# Shaping an antibody against a ribosome recycling factor domain

The target is a ribosome recycling factor domain-containing protein from Pseudomonadota.

Target sequence (residues named without a prefix): MNDEFDIENIRKRMNGALESVKNDFKSLRTGRASSSILDNITVEVYGSKLPISQCATINIPEPRLITINVWDKENVSAIEKSIQNSGLGINPVTEGNLITSSIT

Starting antibody Fv (heavy chain H: and light chain L:, each numbered sequentially): VH: QVQLVQSGAEVKKPGASVKVSCKASGYTLTNYILHWVRQAPGQGLEWMGETIISTGDTTYNEKFKGKATMTRDTSTSTAYMELSSLRSEDTAVYYCTIGKLGKGYLNYWGQGTLVTVSS VL: DIVMTQTPLSLSVTPGQPASISCRSSQSYVGSNGINPFEWYLQKPGQSPKLLIYKASKRFSGVPDRFSGSGSGTDFTLKISRVEAEDVGVYYCFQKSLDSKTFGQGTKLEIK

This is the structural model for those sequences.
């Protein structure tokens, strides 16, 4: 993974990948990630049980890649643990507020 | 800045129902968890339940299950609490209060709604 | 449910003197991220409650630095280093957890 992480650079790359998916990438039909894969995972946030979508922004920049931009960094470890414990075979990698998960 | 404006005081007879409203001024409530807290005259604060505004999912204090029904209307930025089968012990000021998703602490409170139950 | 017990229930303080309020929980709680969602609130006469302290020890924005919170496990303390007339009211501790959210019974602070 590139240590020269830049939020704006990452955003540009993610938008480009999404445009590629729209532009008839046939390989994106198989094994395609969906934000709904995380719908049943809940996270404790300051004494409340929330779905990940209510404490982070979920994106699918590539067919087997899920990114989770956590709104409050204090919730990152709780979100990461919930994903690891979900049994979905998702491998989260955390960098600041960003959790990147590949689907194997 | 969020401002919560609650409906006006209500006087009810035992056995009646009441519906208290809590409207967010100038903003939607979709990024918030809304709590209801009551305070009987001369008494302390008592947490009644919370609603995740975006989903409508509600967690009730066990004491108020079957007594309180908490709902919301995201299009009007308004939360509601209905109390059924009112008794004199339900006389209290009812507050709505919110915590932003991801933060959780209750930093915005409504002005309170006095519900008086008397025969 | 976690029961929160405050002591004292009433406190009378000479202006300029320190005050200390204790809150004891029936069981300890720490969230999944290692943060204790424990808070202190002040309700001044005729007003809605106001947040003073969150995460057991963090002062909320605009709260004077004479207020401090401490504690862990089951024992929590709110301290006011020098009480002022505007500090009059009822102080509540508040413990959040997934199963319940519970206020203490309140501590009324008055000026002697």
């Amino acid at each position: 993974m590139n240590d020269e992480f830049d939020i704006e650079n990452i955003r540009k790359r993610m938008n480009g990948a999404l445009e590629s998916v729209k532009n008839d990438f046939k390989s994106l039909r198989t094994g395609r990630a969906s934000s709904s894969i995380l719908d049943n995972i809940t996270v404790e946030v300051y004494g409340s049980k929330l779905p990940i979508s209510q404490c982070a922004t979920i994106n699918i920049p590539e067919p087997r890649l899920i990114t989770i931009n956590v709104w409050d960094k204090e919730n990152v470890s709780a979100i990461e643990k919930s994903i690891q414990n979900s049994g979905l075979g998702i491998n989260p990698v955390t960098e600041g507020n960003l959790i990147t998960s590949s689907i194997t | 800045q969020v401002q919560l404006v609650q409906s006006g005081a209500e006087v009810k007879k035992p056995g009646a129902s009441v519906k208290v409203s809590c409207k967010a001024s100038g903003y939607t409530l979709t990024n918030y968890i809304l709590h209801w807290v009551r305070q009987a005259p001369g008494q302390g604060l008592e947490w009644m339940g919370e609603t995740i505004i975006s989903t409508g999912d509600t967690t009730y204090n066990e004491k108020f299950k079957g007594k309180a029904t908490m709902t919301r209307d995201t299009s009007t930025s308004t939360a509601y609490m209905e109390l059924s089968s009112l008794r004199s012990e339900d006389t209290a000021v009812y507050y709505c209060t919110i915590g932003k998703l991801g933060k959780g602490y209750l930093n915005y409170w409504g002005q309170g709604t006095l519900v008086t139950v008397s025969s | 449910d976690i029961v929160m017990t405050q002591t004292p229930l009433s406190l009378s303080v000479t202006p300029g003197q320190p005050a200390s309020i204790s809150c004891r929980s029936s069981q300890s709680y720490v969230g999944s991220n290692g943060i204790n969602p424990f808070e202190w609130y002040l309700q001044k006469p005729g007003q809605s409650p106001k947040l003073l302290i969150y995460k057991a020890s963090k002062r909320f924005s605009g709260v004077p630095d004479r207020f401090s919170g401490s504690g862990s496990g089951t024992d929590f303390t709110l301290k006011i280093s020098r009480v002022e007339a505007e500090d009059v009211g009822v102080y509540y501790c508040f413990q959040k957890s997934l199963d319940s959210k519970t206020f203490g019974q309140g501590t009324k602070l008055e000026i002697k």

Every structure and binding outcome here comes from computation rather than experiment.

## Around Leu50, Glu44 and Gln54

What happens when H:Ile33 goes to Arg, H:Ile52 to Val and H:Lys103 to Arg, one mutation in each heavy-chain CDR?

The modelled interaction gets weaker, so the starting design remains the baseline. Both isoleucines rest against Leu50, a hydrophobic contact that neither charged arginine nor shorter valine reproduces. H:Arg103 keeps the positive charge but loses the salt bridge to Asp72.

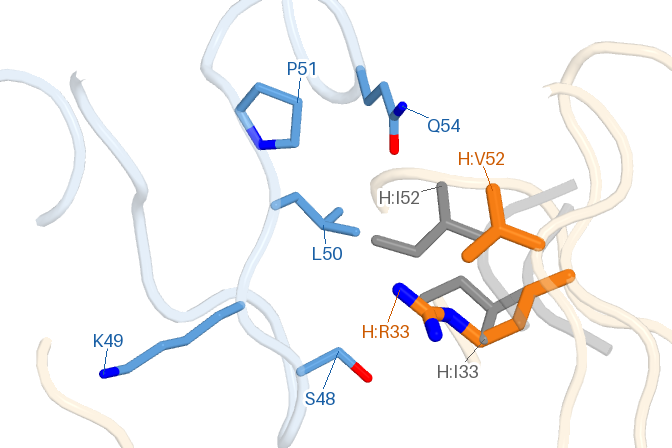
H:Ile33 to Arg and H:Ile52 to Val near Leu50 and Gln54, with old side chains gray, new ones orange and target residues blue. Dashes in these pictures mark polar contacts in a single prediction; the discussion ignores those that don't recur across predictions.

How does L:Gly31 to Arg, in CDR-L1, fare alone?

It is expected to hurt. Glycine only grazes Glu44, whereas arginine lies against it and forms a salt bridge. However, L:Tyr29 and L:Ser32 lose their hydrogen bonds to Glu44, suggesting that the bulky newcomer disrupts more than it supplies.

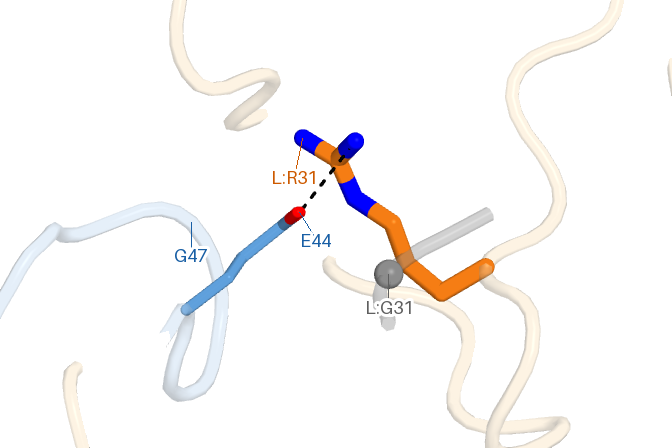
L:Gly31 to Arg beside Glu44 and Gly47.

What about H:Leu101 to Phe in CDR-H3, L:Ile35 to Val in CDR-L1 and L:Tyr54 to Arg in the framework?

Predicted binding hardly changes, and the baseline stays. Phenylalanine covers Leu50 and Gln54 as leucine does, and valine retains Tyr46, which L:Tyr54 only brushes. The Glu74 contacts of L:Ile35 and L:Asn33 disappear without an evident net cost.

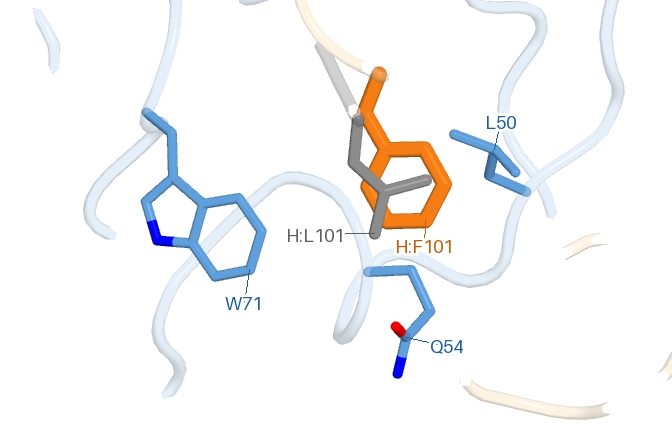
H:Leu101 to Phe with Leu50, Gln54 and Trp71.

What follows from H:Gly102 to Lys in CDR-H3, L:Glu39 to Thr in CDR-L1 and L:Lys101 to Leu in CDR-L3?

The modelled interaction becomes far weaker. In the baseline, L:Glu39 hydrogen-bonds to Tyr46 and L:Lys101 to the Gly47 backbone. Short threonine and nonpolar leucine may forfeit those bonds, but the variant cannot be placed reliably enough to tell.

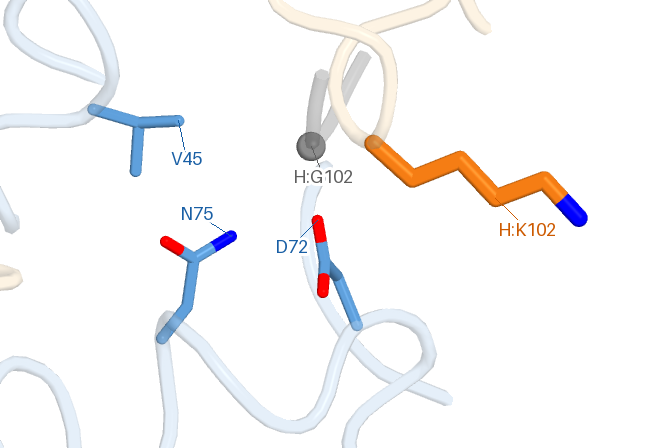
H:Gly102 to Lys near Val45, Asp72 and Asn75.

How does H:Leu101 to Phe do alongside H:Thr55 to Val in CDR-H2 and L:Asn33 to Thr in CDR-L1?

This combination is expected to hurt. Phenylalanine trades Leu50 for Trp71, valine scarcely reaches Gln54, and L:Thr33 lacks asparagine's bond to the Glu74 backbone. L:Tyr29 and the L:Ser32 backbone also release Glu44, a plausible cause given that phenylalanine was tolerated earlier.

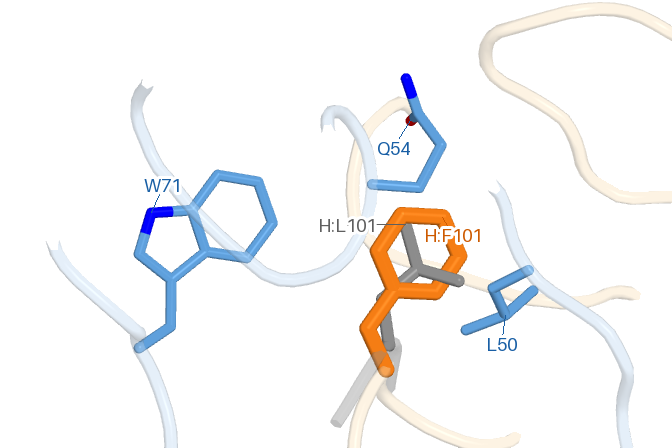
H:Leu101 to Phe among Leu50, Gln54 and Trp71.

What comes of H:Thr55 to Tyr, H:Leu101 to Asp and, in CDR-L2, L:Lys55 to Ile?

Modelled binding weakens. The antibody shifts, and tyrosine meets Pro51 instead of Gln54. Aspartate abandons leucine's contacts with Leu50 and Gln54, while isoleucine stays against Tyr46 but cannot form lysine's salt bridge with Glu74. Either mismatch in polarity could contribute.

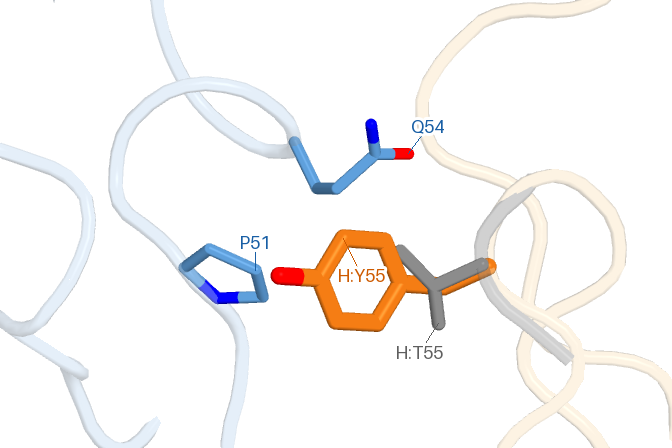
H:Thr55 to Tyr beside Pro51 and Gln54.

## The Tyr46 loop and neighbouring Ser48

What is the effect of H:Gly99 to Leu in CDR-H3, with L:Ser32 to Gly and L:Phe38 to Ile in CDR-L1?

The modelled interaction gets stronger, and all three mutations enter the baseline. Leucine adds a hydrophobic surface against Tyr46, L:Gly32 holds Glu44 backbone to backbone, and L:Ile38 makes no lasting contact.

The antibody also repositions: H:Asn31 bonds to Gln54, H:Leu101 reaches Tyr46 and L:Asn33 meets Val45. These gains apparently outweigh the losses, which include the H:Lys103 salt bridge to Asp72, although no single mutation can be credited.

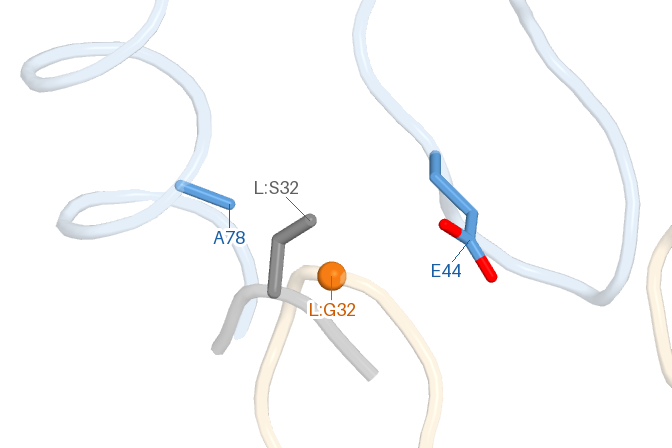
L:Ser32 to Gly with Glu44 and Ala78.

Where do H:Glu50 to Ala in CDR-H2, H:Leu99 to Tyr and L:Ser97 to Ala in CDR-L3 lead?

They are expected to hurt badly, and no dependable complex emerges. Alanine cannot supply glutamate's hydrogen bond to Ser48, and tyrosine may be too large for leucine's place against Tyr46. L:Ser97 has only a glancing contact with Gly47 to lose.

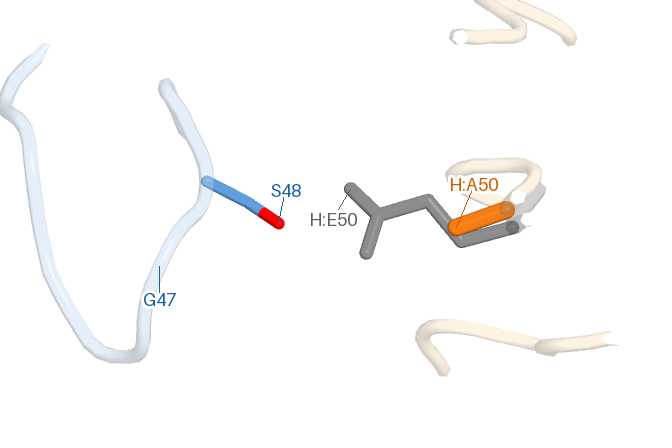
H:Glu50 to Ala near Gly47 and Ser48.

And H:Glu50 to Leu with H:Ser54 to Asn in CDR-H2, plus H:Tyr105 to Arg in CDR-H3?

Predicted binding is again much weaker, with the antibody's placement uncertain. The original residues bond to Ser48, bond to Gln54 and lean on Tyr46, respectively. Both trials replacing H:Glu50 hint that its hydrogen bond matters, but each also alters a partner of Tyr46.

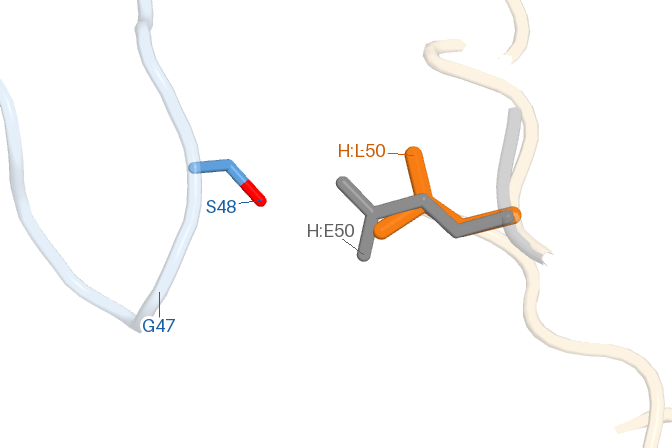
H:Glu50 to Leu by Gly47 and Ser48, with the variant overlaid on the baseline pose.

What results from H:Tyr32 to His in CDR-H1, L:Val30 to Arg in CDR-L1 and L:Lys96 to Asn in CDR-L3?

The modelled interaction weakens sharply. Neither histidine nor arginine engages the target, while L:Asn96 and other light-chain residues gain contact with Tyr46. Meanwhile, H:Asn31 loses its Gln54 bond and H:Leu101 leaves Tyr46 and Gln54. The heavy-chain losses may matter, but they do not fully explain so large a drop.

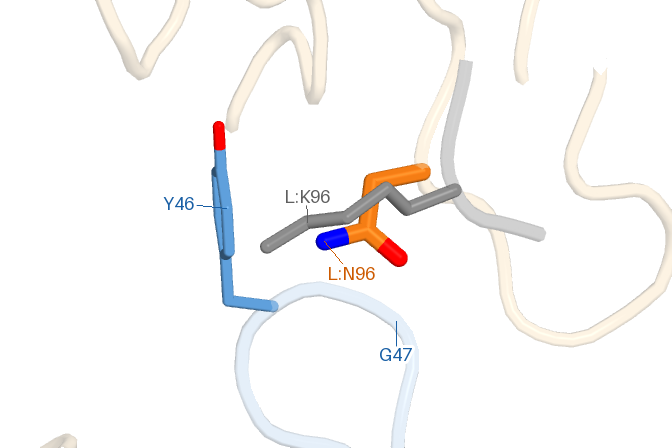
L:Lys96 to Asn beside Tyr46 and Gly47.

## Trp71, Lys49 and the Asn75 helix

What does H:Gly102 to Arg do by itself?

It is expected to help, and it joins the baseline. Arginine lies against Trp71, which glycine hardly reaches, and its long chain and flat, charged tip plausibly suit the aromatic ring. Elsewhere, L:Lys96 gains Tyr46 and H:Leu101 loses Gln54. The earlier lysine here came with other mutations on a different baseline, so it offers no clean comparison.

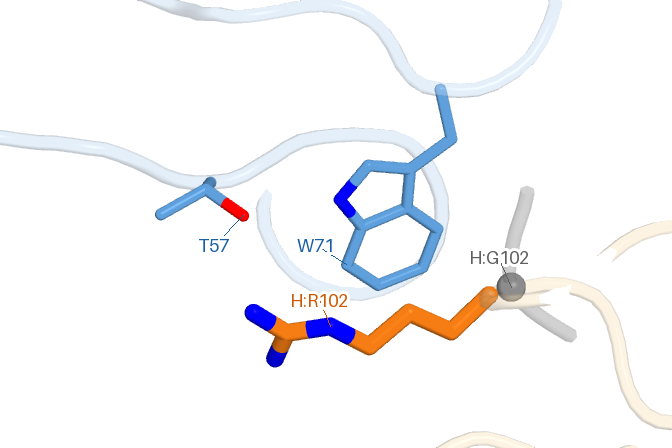
H:Gly102 to Arg with Thr57 and Trp71.

How do H:Ile33 to Leu, H:Arg102 to Ile and, in CDR-L3, L:Leu98 to Glu turn out?

Computed binding gets far weaker. H:Leu33 retains Leu50, but H:Ile102 gives up most of the Trp71 contact. L:Glu98 gains a salt bridge to Lys49 and a backbone bond to Gly47, yet sits close to negatively charged Glu44. Repulsion and lost packing probably outweigh the additions.

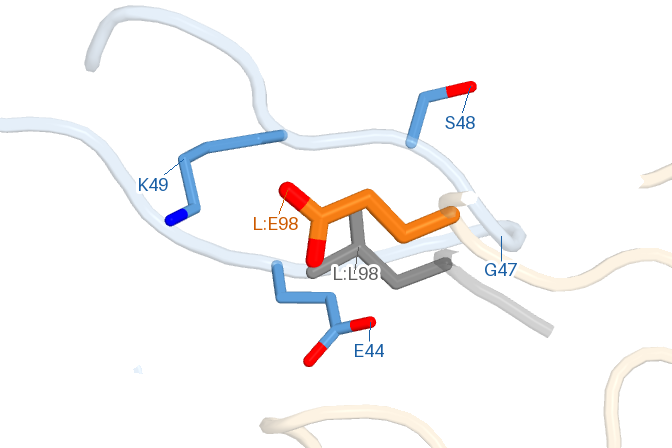
L:Leu98 to Glu among Glu44, Gly47, Ser48 and Lys49.

What if H:Asn31 in CDR-H1 goes to Gln, H:Tyr105 to Ile and L:Asn33 to His?

The set is expected to hurt. Glutamine loses the Gln54 hydrogen bond despite sharing asparagine's amide, and isoleucine only skims Tyr46. Histidine moves onto Ser77 and Ala78, leaving Val45 and a hydrogen bond to Asn75. The backbone bond between L:Gly32 and Glu44 goes too.

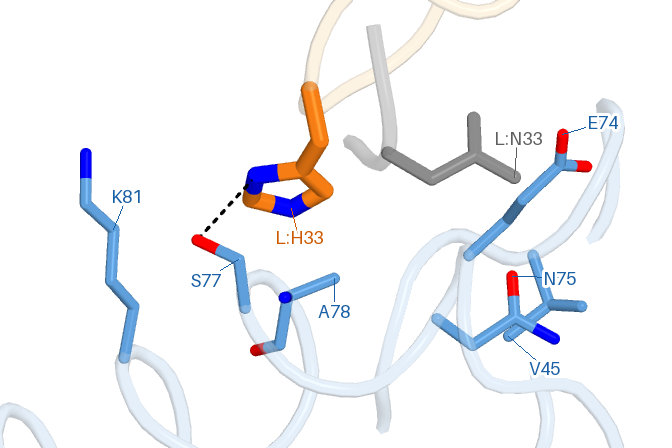
L:Asn33 to His near Val45, Asn75, Ser77 and Ala78.

## The rim and the acidic patch at Asp72 and Glu74

What happens with H:Tyr32 to Ser, H:Lys103 to Ser and, in CDR-L1, L:Asn36 to Ser?

The modelled interaction strengthens, and all three serines carry forward. None of these positions grips the target before or after, so the effect seems indirect. Smaller side chains may let the loops settle: H:Thr55 gains Pro51, H:Leu101 gains Leu50 and L:Ile35 gains Glu74, although H:Asn31 and L:Lys96 lose some packing.

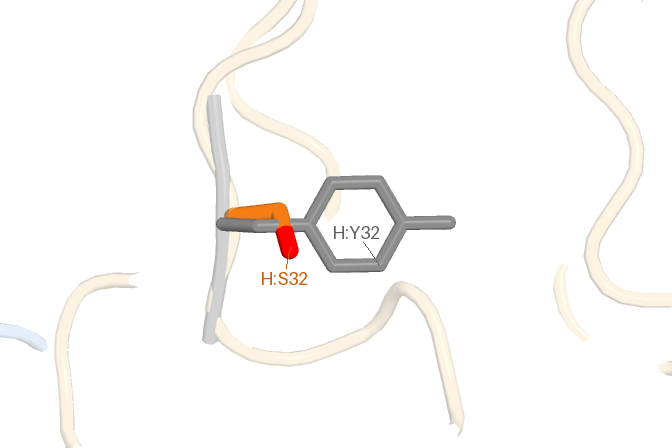
H:Tyr32 to Ser, with the previous binder overlaid on the new pose and no target residue near enough to draw.

How about H:Ser54 to Gly, L:Lys96 to Leu and, in CDR-L2, L:Lys58 to Arg?

Predicted binding stays about level, and the baseline is kept. Glycine drops the Gln54 hydrogen bond, arginine preserves the Glu74 salt bridge, and leucine, like lysine, only brushes Tyr46 and Gly47. The H:Ser54 bond appears dispensable in this setting.

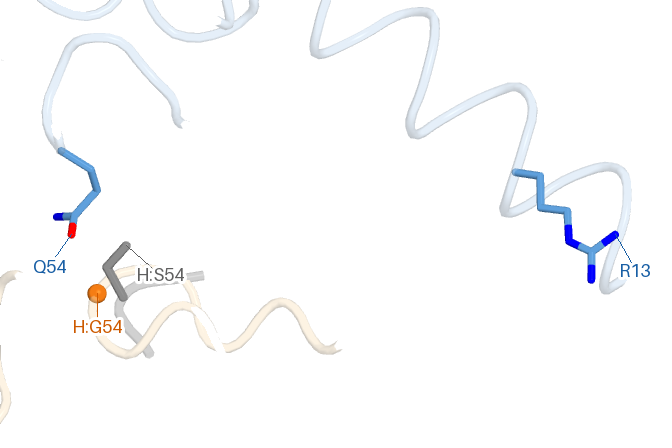
H:Ser54 to Gly with Arg13 and Gln54.

What does L:Lys58 to Arg do in isolation?

The modelled interaction is essentially unchanged, so the mutation is not adopted. Both side chains pair with Glu74, suggesting that either positive group serves here.

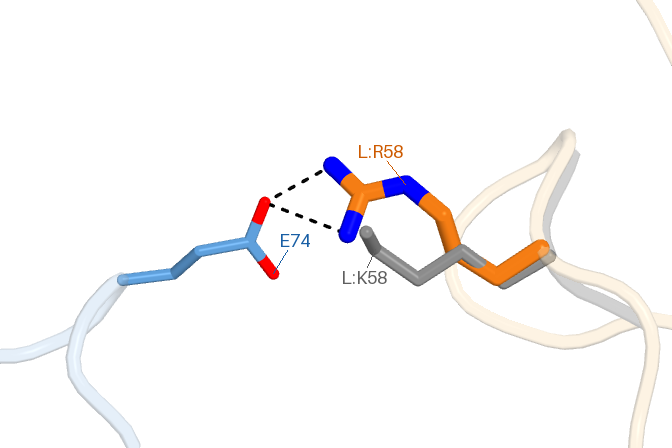
L:Lys58 to Arg beside Glu74.

And what of the nearby L:Lys55 to Arg?

This swap is expected to hurt. Arginine keeps the salt bridges to Asp72 and Glu74 and adds packing against Glu74. Farther away, H:Arg102 gains a hydrogen bond to Thr57 while H:Thr55 leaves Pro51. These contacts do not clearly explain the decline.

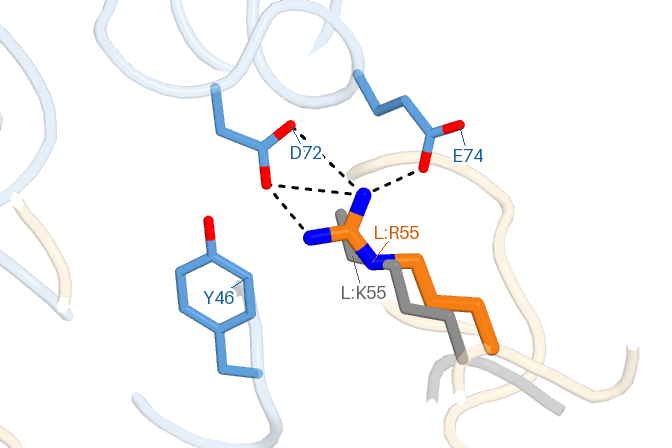
L:Lys55 to Arg with Tyr46, Asp72 and Glu74.

## The whole interface

The best design is the baseline reached with the three serines. It carries H:Tyr32 to Ser, H:Gly99 to Leu, H:Gly102 to Arg, H:Lys103 to Ser, L:Ser32 to Gly, L:Asn36 to Ser and L:Phe38 to Ile. Its interface is confidently modelled, and its predicted interaction is far stronger than the starting design's.

Final sequence: VH: QVQLVQSGAEVKKPGASVKVSCKASGYTLTNSILHWVRQAPGQGLEWMGETIISTGDTTYNEKFKGKATMTRDTSTSTAYMELSSLRSEDTAVYYCTILKLRSGYLNYWGQGTLVTVSS VL: DIVMTQTPLSLSVTPGQPASISCRSSQSYVGGNGISPIEWYLQKPGQSPKLLIYKASKRFSGVPDRFSGSGSGTDFTLKISRVEAEDVGVYYCFQKSLDSKTFGQGTKLEIK

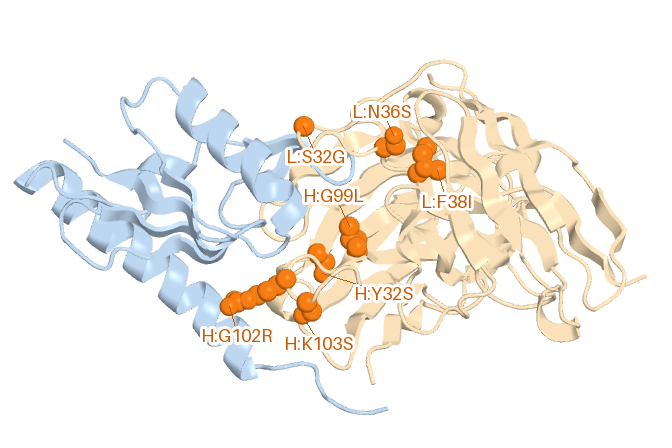
The final complex, with the target pale blue, the binder pale orange and side chains that differ from the start as orange spheres.

The predictions favor hydrophobic cover for Tyr46 and Leu50, supplied by H:Leu99, H:Leu101, H:Tyr105, H:Ile33 and H:Ile52. They also favor arginine at H:102 against Trp71, the only gain traced to a single mutation.

Around this core, the preferred design has polar partners: H:Glu50 for Ser48, H:Asn31 for Gln54, L:Asn33 for Asn75, L:Lys101 for the Gly47 backbone, and L:Tyr29 with the L:Gly32 backbone for Glu44. Positive charge faces the acidic patch, with lysine preferred at L:55 and either lysine or arginine at L:58. Small serines, tested as a group, suit the rim.

The predictions argue directly against arginine at L:31 or L:55. More tentatively, because the mutations came in groups, they discourage charges at the positions covering Leu50, an acid beside Glu44, and removal of the side chains that hydrogen-bond to Gly47 and Ser48.